# Tuning a minibinder against a MaoC-like dehydratase domain

Target sequence: MLTEPAGGELRLGPFRVVADEERVARYRRETGFAETLEKIVPAAFPAVWMMTPGISAAIRAALDGENALPVHESQNFRYFAPLRVGESYDLTVSLRREASPPRLAVNASVTTPGGEARLHVETLLRIVPRPLGLEGAP

Starting binder: MEDDEIDIDEIMERIVKLYDKVINKIKKSSSEGNVRSAMFSPNLFIAVLNPGLSDEELERIFREQIKYFKENEIEFDDNELKFRFLR

This is the structural model for those sequences.
Amino acid sequence: MLTEPAGGELRLGPFRVVADEERVARYRRETGFAETLEKIVPAAFPAVWMMTPGISAAIRAALDGENALPVHESQNFRYFAPLRVGESYDLTVSLRREASPPRLAVNASVTTPGGEARLHVETLLRIVPRPLGLEGAP
Amino acid sequence: MEDDEIDIDEIMERIVKLYDKVINKIKKSSSEGNVRSAMFSPNLFIAVLNPGLSDEELERIFREQIKYFKENEIEFDDNELKFRFLR
Repeated sequence: MLTEPAGGELRLGPFRVVADEERVARYRRETGFAETLEKIVPAAFPAVWMMTPGISAAIRAALDGENALPVHESQNFRYFAPLRVGESYDLTVSLRREASPPRLAVNASVTTPGGEARLHVETLLRIVPRPLGLEGAP
Repeated sequence: MEDDEIDIDEIMERIVKLYDKVINKIKKSSSEGNVRSAMFSPNLFIAVLNPGLSDEELERIFREQIKYFKENEIEFDDNELKFRFLR
């Protein structure tokens, strides 16, 4: 359920996510990461979890009514401890809209089920106008 | 209502195929693994957040983002991975 404080941050989650073996293997193939040692999740893989359906829906809703594309400006992964393949984690996400320039800040925290911090991911999306618009812009 | 119908595994497969098409043609001399790692999240986000985009439209966006990436920085610290995409 989305909650939206006026002019502020939307908090989402917790979502239970799993470092699924098949998804991690697919990610490694796509990016060329070695499979050595094997049970450690590649550093940028948690981006997959940020497109969990509840999160992606909230991002789309935050952009709803705009003829715009969210384009990555930056993304930072800060680890407190490694993530392991096959293990479950709790993901919380905050969304904050910024005005000048138009941005959506997507901040994620990954914790163990016991509450231990593992990872923060900070993603800044620049919101840019679509060049043509669907109605045939001048 | 339709959020639960997005298949992440299908989207990942789609961007893998488009990646091969775009990256192999553009960045023969660059570290392909670094480019693929940096561009994974932008490509995934665009594809998931814009489910109506055709493969042609996604390819154009991916190509523009890869062009930007050639001008951006990747920083590695002990426990931190940073990507910059826009200046």

The target is the N-terminal MaoC-like dehydratase domain-containing protein from Methylocystaceae, possibly just one domain of it, and the binder is an 87-residue miniprotein. Every structure and every binding effect described here is a computational prediction, not a measurement.

The site has three parts. A target helix carrying R23, R26, Y27 and E30 faces the binder's first two helices. A mostly greasy patch around target V48, M50, M51 and I59 receives the binder's second helix. Finally, the target strand from H72 to Y79 pairs with the binder's tail through backbone hydrogen bonds.

Each round makes one or more substitutions in the template, the best design so far, and is judged against it.

## Round 1: L49Y + L86I

Binder L49, at the end of the second helix, rests on target M51, S56 and I59. Binder L86, in the tail, pairs its backbone with target E73 and touches R126.

The combination is expected to hurt. The variant has no reliable docked position, so its contacts can't be read. Tyrosine may be too large or polar for the leucine's place, but this round cannot separate the two substitutions.

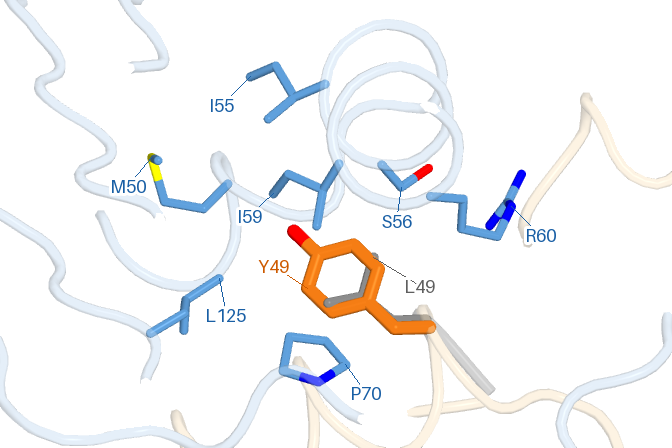
L49Y near target M50, S56, I59 and R60, with the old side chain in gray, the new one in orange and the target's residues in blue. In every panel, a dashed line is a polar contact in that particular model; some don't hold up in repeat predictions, and the text doesn't count them.

## Round 2: L86I

Now only binder L86, beside target E73 and R126, is replaced.

Computed binding goes down. I86 keeps the backbone bond and both neighbors, and adds target H72. Elsewhere the binder picks up target T31 and L134, while its I8 leaves R23. These shifts don't clearly explain the drop, though isoleucine's branch next to the backbone may be an awkward fit here.

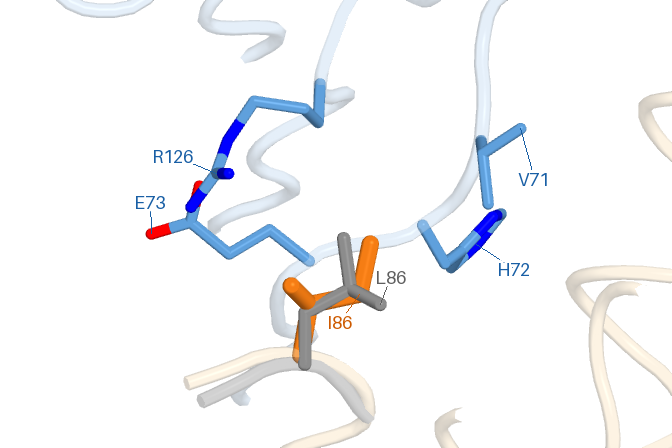
L86I beside target V71, H72, E73 and R126.

## Round 3: D9V + K82E + L86V

Binder D9, in the first helix, forms salt bridges with target R23 and R26. Binder K82 lies against target N76 in the paired strand, and L86 again sits by E73 and R126.

Computed binding falls steeply, and no trustworthy complex emerges. Valine cannot balance two arginines as aspartate does, which makes D9V a natural suspect. However, the round also reverses a charge on the strand and puts another branched residue at 86, so the blame stays shared.

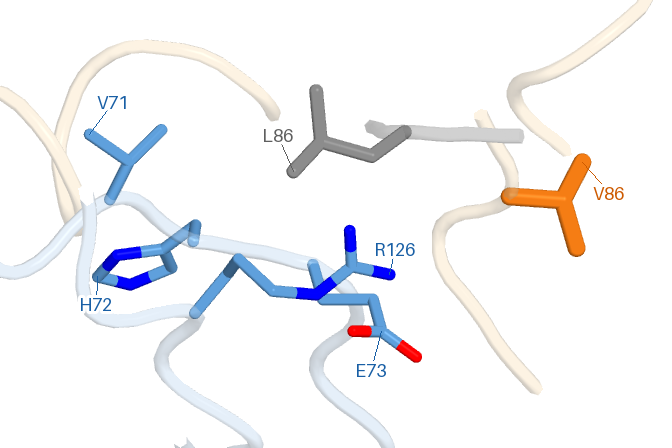
L86V, laid onto the template's pose, with target V71, H72, E73 and R126.

## Round 4: E80Y

Binder E80, early in the paired strand, lies against target R78 and forms a salt bridge with it.

This single substitution is expected to hurt badly. The binder's placement becomes uncertain. Tyrosine removes the negative charge and adds a bulky ring, and either could unsettle this end of the strand pairing.

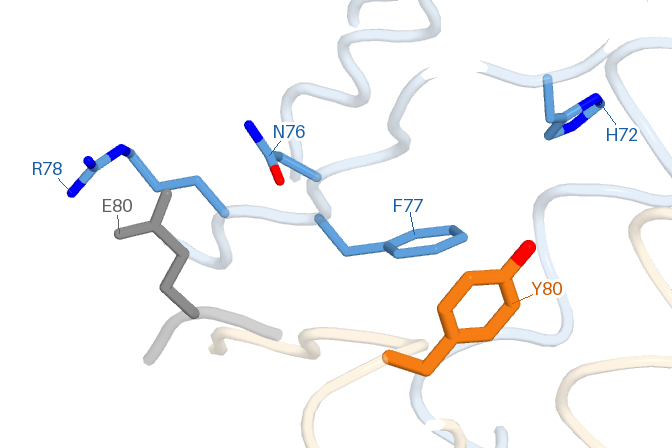
E80Y, laid onto the template's pose, near target N76, F77 and R78.

## Round 5: V16G + R84K

Binder V16, in the first helix, leans on target E30. Binder R84, in the strand, only grazes target E73 and S74.

Computed binding goes up, and this variant becomes the template. G16 has little contact with E30, and K84 stays as peripheral as the arginine was. Elsewhere, binder F40 reaches target T31 and binder E57 reaches L134. Removing the valine may let the helices settle differently, but both contacts also appeared in round 2, so they are a weak explanation. Neither substitution can be credited alone.

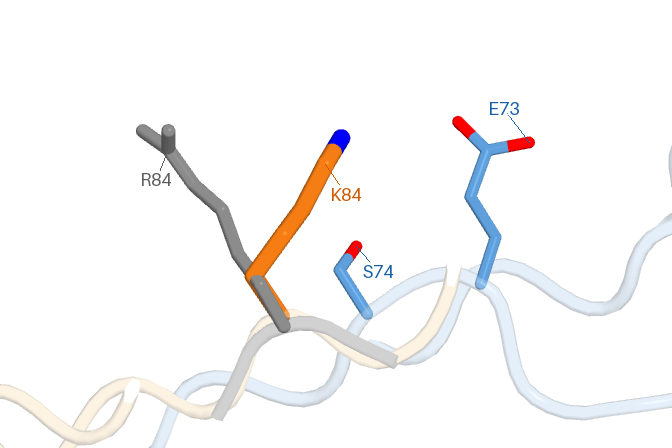
R84K next to target E73 and S74.

## Round 6: E13D + G16S + L81M

Binder E13 skims target R26 and E30, and G16 skims E30. Binder L81 is more involved, touching target A43 and F77 while pairing with the backbone of F77.

The trio is expected to hurt severely, and the model finds no convincing pose. A flexible methionine may fill the space beside F77 less well than leucine. Aspartate is also a poorer helix former than glutamate, so the cause could lie in the first helix instead.

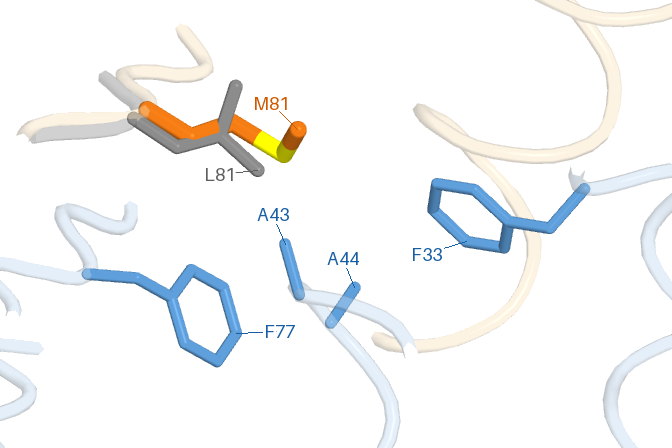
L81M among target F33, A43, A44 and F77.

## Round 7: S41T + N50F

Binder S41, in the second helix, hydrogen bonds to target H72 and Q75. Binder N50, in the loop just past that helix, hydrogen bonds to target R130.

Computed binding holds about level, and the template stays. T41 loses both hydrogen bonds and touches target A47 instead. F50 gives up the bond to R130 and settles on L69 and P70, a nonpolar surface suited to a ring. A gain at one position may cancel a loss at the other, or both may be neutral.

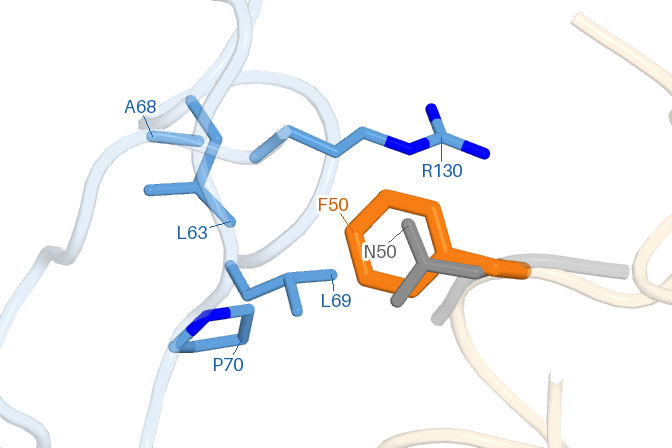
N50F with target L63, A68, L69, P70 and R130.

## Round 8: R36Q

Binder R36, in the second helix, hydrogen bonds to the backbone of target E30 and lies along T31.

The substitution is expected to hurt. Q36 only brushes T31 and G32, and the hydrogen bond is gone, as is the more distant one between binder N50 and target R130. Arginine probably suits this spot because it is long enough to reach a backbone carbonyl near the end of the target helix.

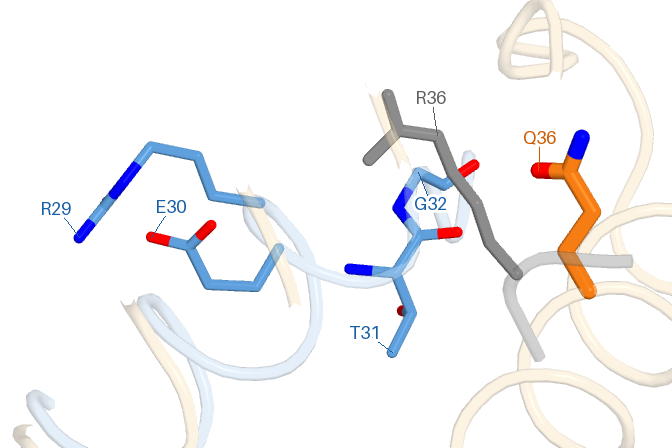
R36Q near target R29, E30, T31 and G32.

## Round 9: S37E

Binder S37, the next residue along, touches target F33.

With glutamate there, computed binding rises, and S37E joins the template. E37 still touches F33, and binder F40 now contacts target V48. The longer side chain may fill the space better, and glutamate favors a helix more than serine does, but the contacts change too little to establish a reason.

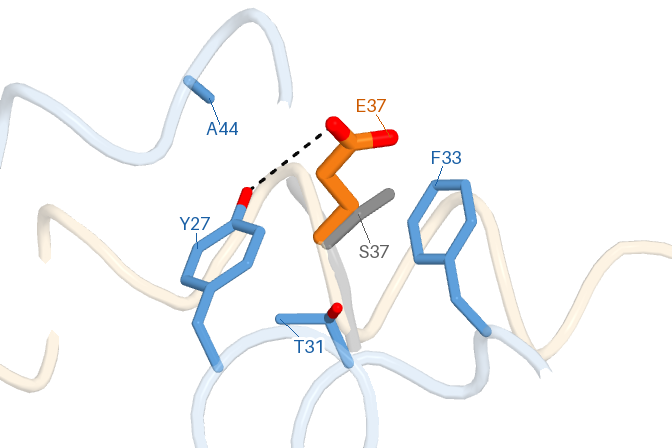
S37E among target Y27, T31, F33 and A44.

## Round 10: S41Y + E57D

Binder S41 holds its hydrogen bonds to target H72 and Q75. Binder E57, in the third helix, lies at the fringe, near target G133 and L134.

Computed binding drops sharply. Y41 presses against target A47, M50, H72 and Q75 without either hydrogen bond, while D57 only grazes E135. Binder L49 loses its hold on target M51, S56 and P70. The large ring plausibly pushes the second helix out of its seat, although E57D may contribute.

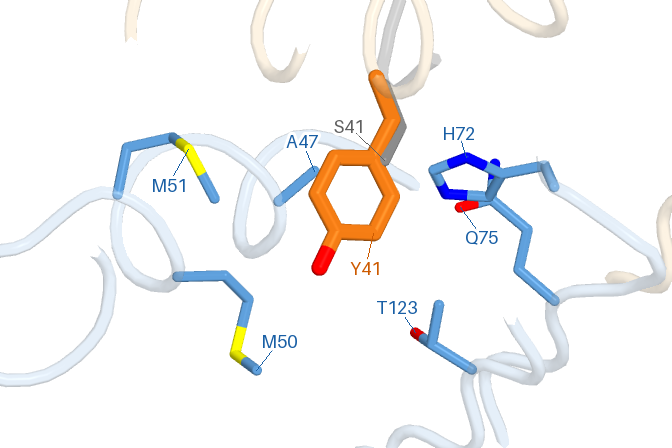
S41Y with target A47, M50, M51, H72 and Q75.

## Round 11: Q65V + F85A

Binder Q65, in the third helix, touches target V71. Binder F85 covers target H72, E73 and S74 and pairs with the backbone of E73.

This pair is expected to hurt a great deal, leaving no dependable binding pose. Alanine can still make backbone bonds, but it cannot cover the strand as a phenyl ring does. That is the likelier cause, though it is not tested apart from Q65V.

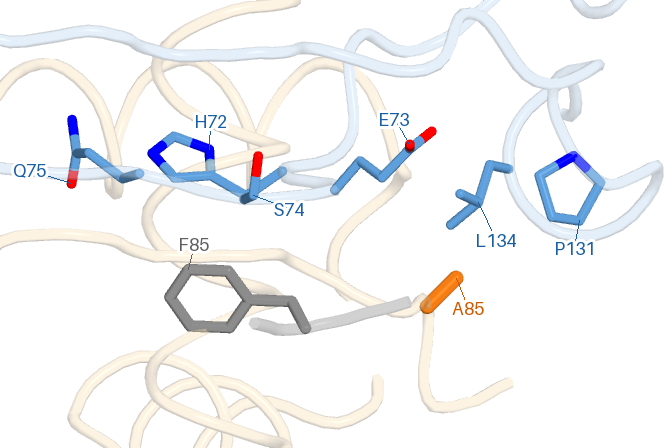
F85A, laid onto the template's pose, beside target H72, E73, S74 and Q75.

## Round 12: P51F

Binder P51 sits in the loop between the second and third helices and has no consistent contact with the target.

Computed binding plunges, and the complex can no longer be placed with confidence. No lost contact accounts for this. Proline restricts the backbone, so it may hold the loop in a shape that presents L49 and N50 to the target. The new ring may also simply lack room.

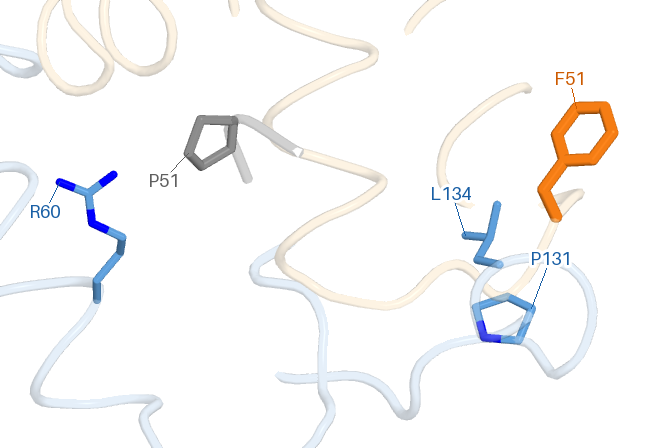
P51F, laid onto the template's pose, near target R60, P131 and L134.

## Round 13: Y19L + L44F + N50F

Binder Y19, in the first helix, touches target E30. Binder L44, in the second, rests on target V48 and M51, and N50 hydrogen bonds to R130.

Together these are expected to help, and all three enter the template. L19 largely withdraws from E30, F44 sets a larger side chain on V48 and M51, and F50 lies across L69, P70 and R130. Binder E37 and L49 gain hydrogen bonds, to the backbone of target A44 and to R60 respectively.

Better coverage of nonpolar surface is a reasonable explanation. Still, N50F brought no net gain alongside S41T, and no variant isolates any of the three.

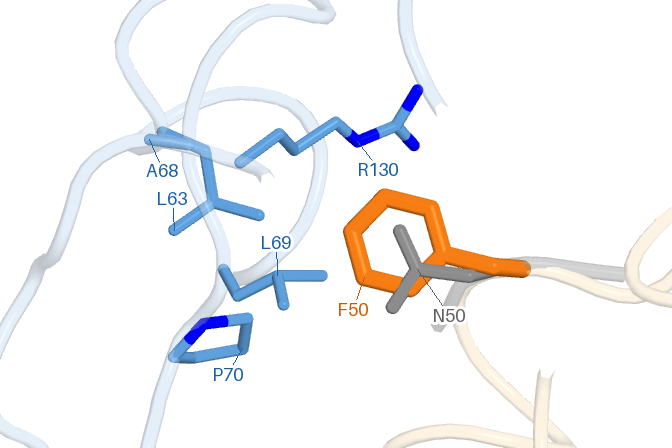
N50F against target L63, A68, L69, P70 and R130.

## Round 14: R36K + E57D + L81F

Binder R36 bonds to the backbone of target E30, binder E57 touches target L134, and binder L81 sits against target A43 and F77.

Computed binding goes down by a wide margin. K36 keeps contact with T31 but loses the hydrogen bond, as glutamine did, so positive charge alone seems not to replace arginine. The shorter D57 has no lasting contact. F81 keeps A43 and the backbone pairing, but no longer packs against F77. Several small losses may be adding up.

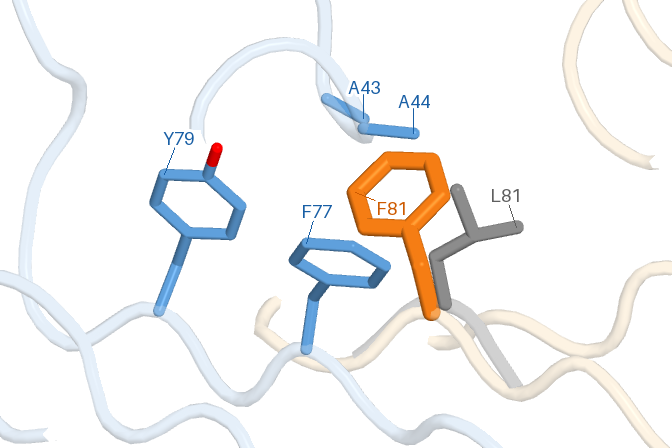
L81F near target A43, A44, F77 and Y79.

## Round 15: E37S

In the current template, binder E37 hydrogen bonds to target Y27 and the backbone of A44, and also touches F33. This substitution restores the original serine.

Computed binding is essentially unchanged, and E37 stays. S37 makes only faint contact with Y27, T31, F33 and A44, so the glutamate's hydrogen bonds appear to be worth little here. Its benefit in round 9 may have depended on that earlier template.

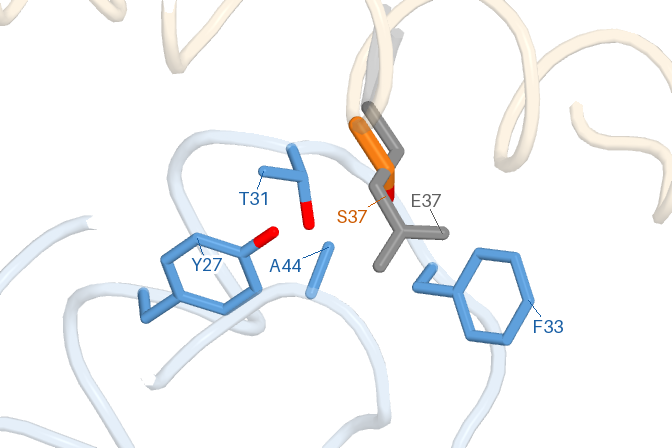
E37S among target Y27, T31, F33 and A44.

## Round 16: L81F

Binder L81, against target A43 and F77, is now changed on its own.

The substitution is expected to hurt. F81 retains both neighbors and the backbone pairing, but binder E80 loses its salt bridge with target R78 and bonds to N76 instead. The ring may be large enough to shift the strand. The drop is milder than in round 14, suggesting that R36K, E57D or both added to that loss.

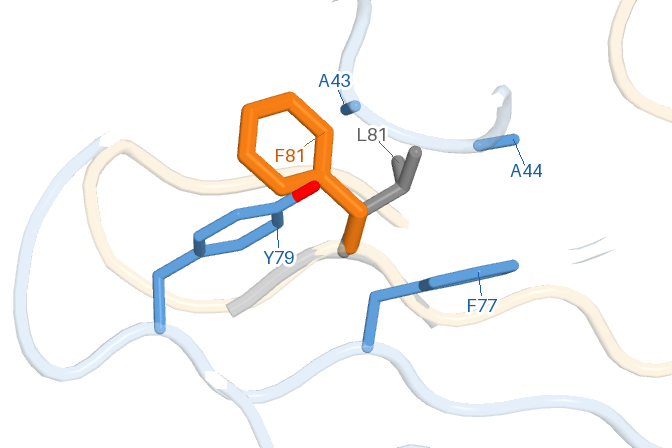
L81F with target A43, A44, F77 and Y79.

## The resulting design

The best design is the template from round 13, which carries V16G + Y19L + S37E + L44F + N50F + R84K. Its computed binding is far above that of the starting binder, and its interface is predicted with confidence.

Final binder: MEDDEIDIDEIMERIGKLLDKVINKIKKSSSEGNVREAMFSPNFFIAVLFPGLSDEELERIFREQIKYFKENEIEFDDNELKFKFLR

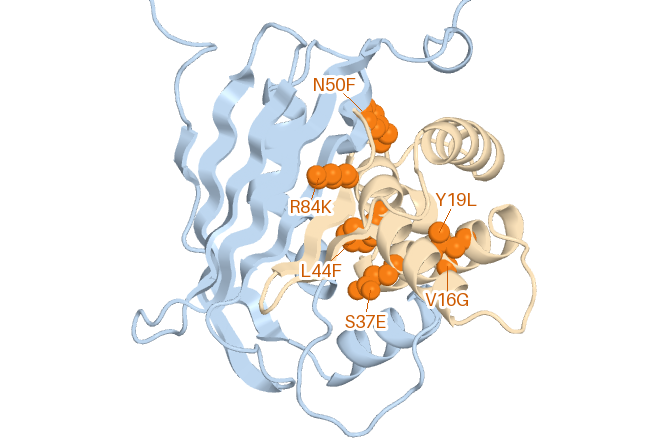
The whole final complex, with the target in pale blue, the binder in pale orange and the side chains that differ from the start as orange spheres.

## What this target wants from a binder

The predictions favor a strand paired with target E73 to Y79. On the binder, that means glutamate at 80 opposite R78, leucine at 81 and 86, and probably a ring at 85. Tyrosine at 80, phenylalanine at 81 and isoleucine at 86 each lower computed binding on their own.

They also favor nonpolar side chains over the target's greasy patch, supplied by binder F44, F45, V48 and L49, with F50 extending onto target L69 and P70. The evidence for F44 and F50 comes from a combined change. Binder position 41 seems to need a small residue, with serine able to bond to target H72 and Q75.

Along the target's charged helix, the models favor arginine at binder 36 to reach the backbone of E30, and probably aspartate at 9 to meet R23 and R26. Position 37 accepts glutamate or serine in the final design. Avoid swapping the loop proline at 51 for a bulky ring, since even a residue with no steady target contact can matter greatly to predicted binding.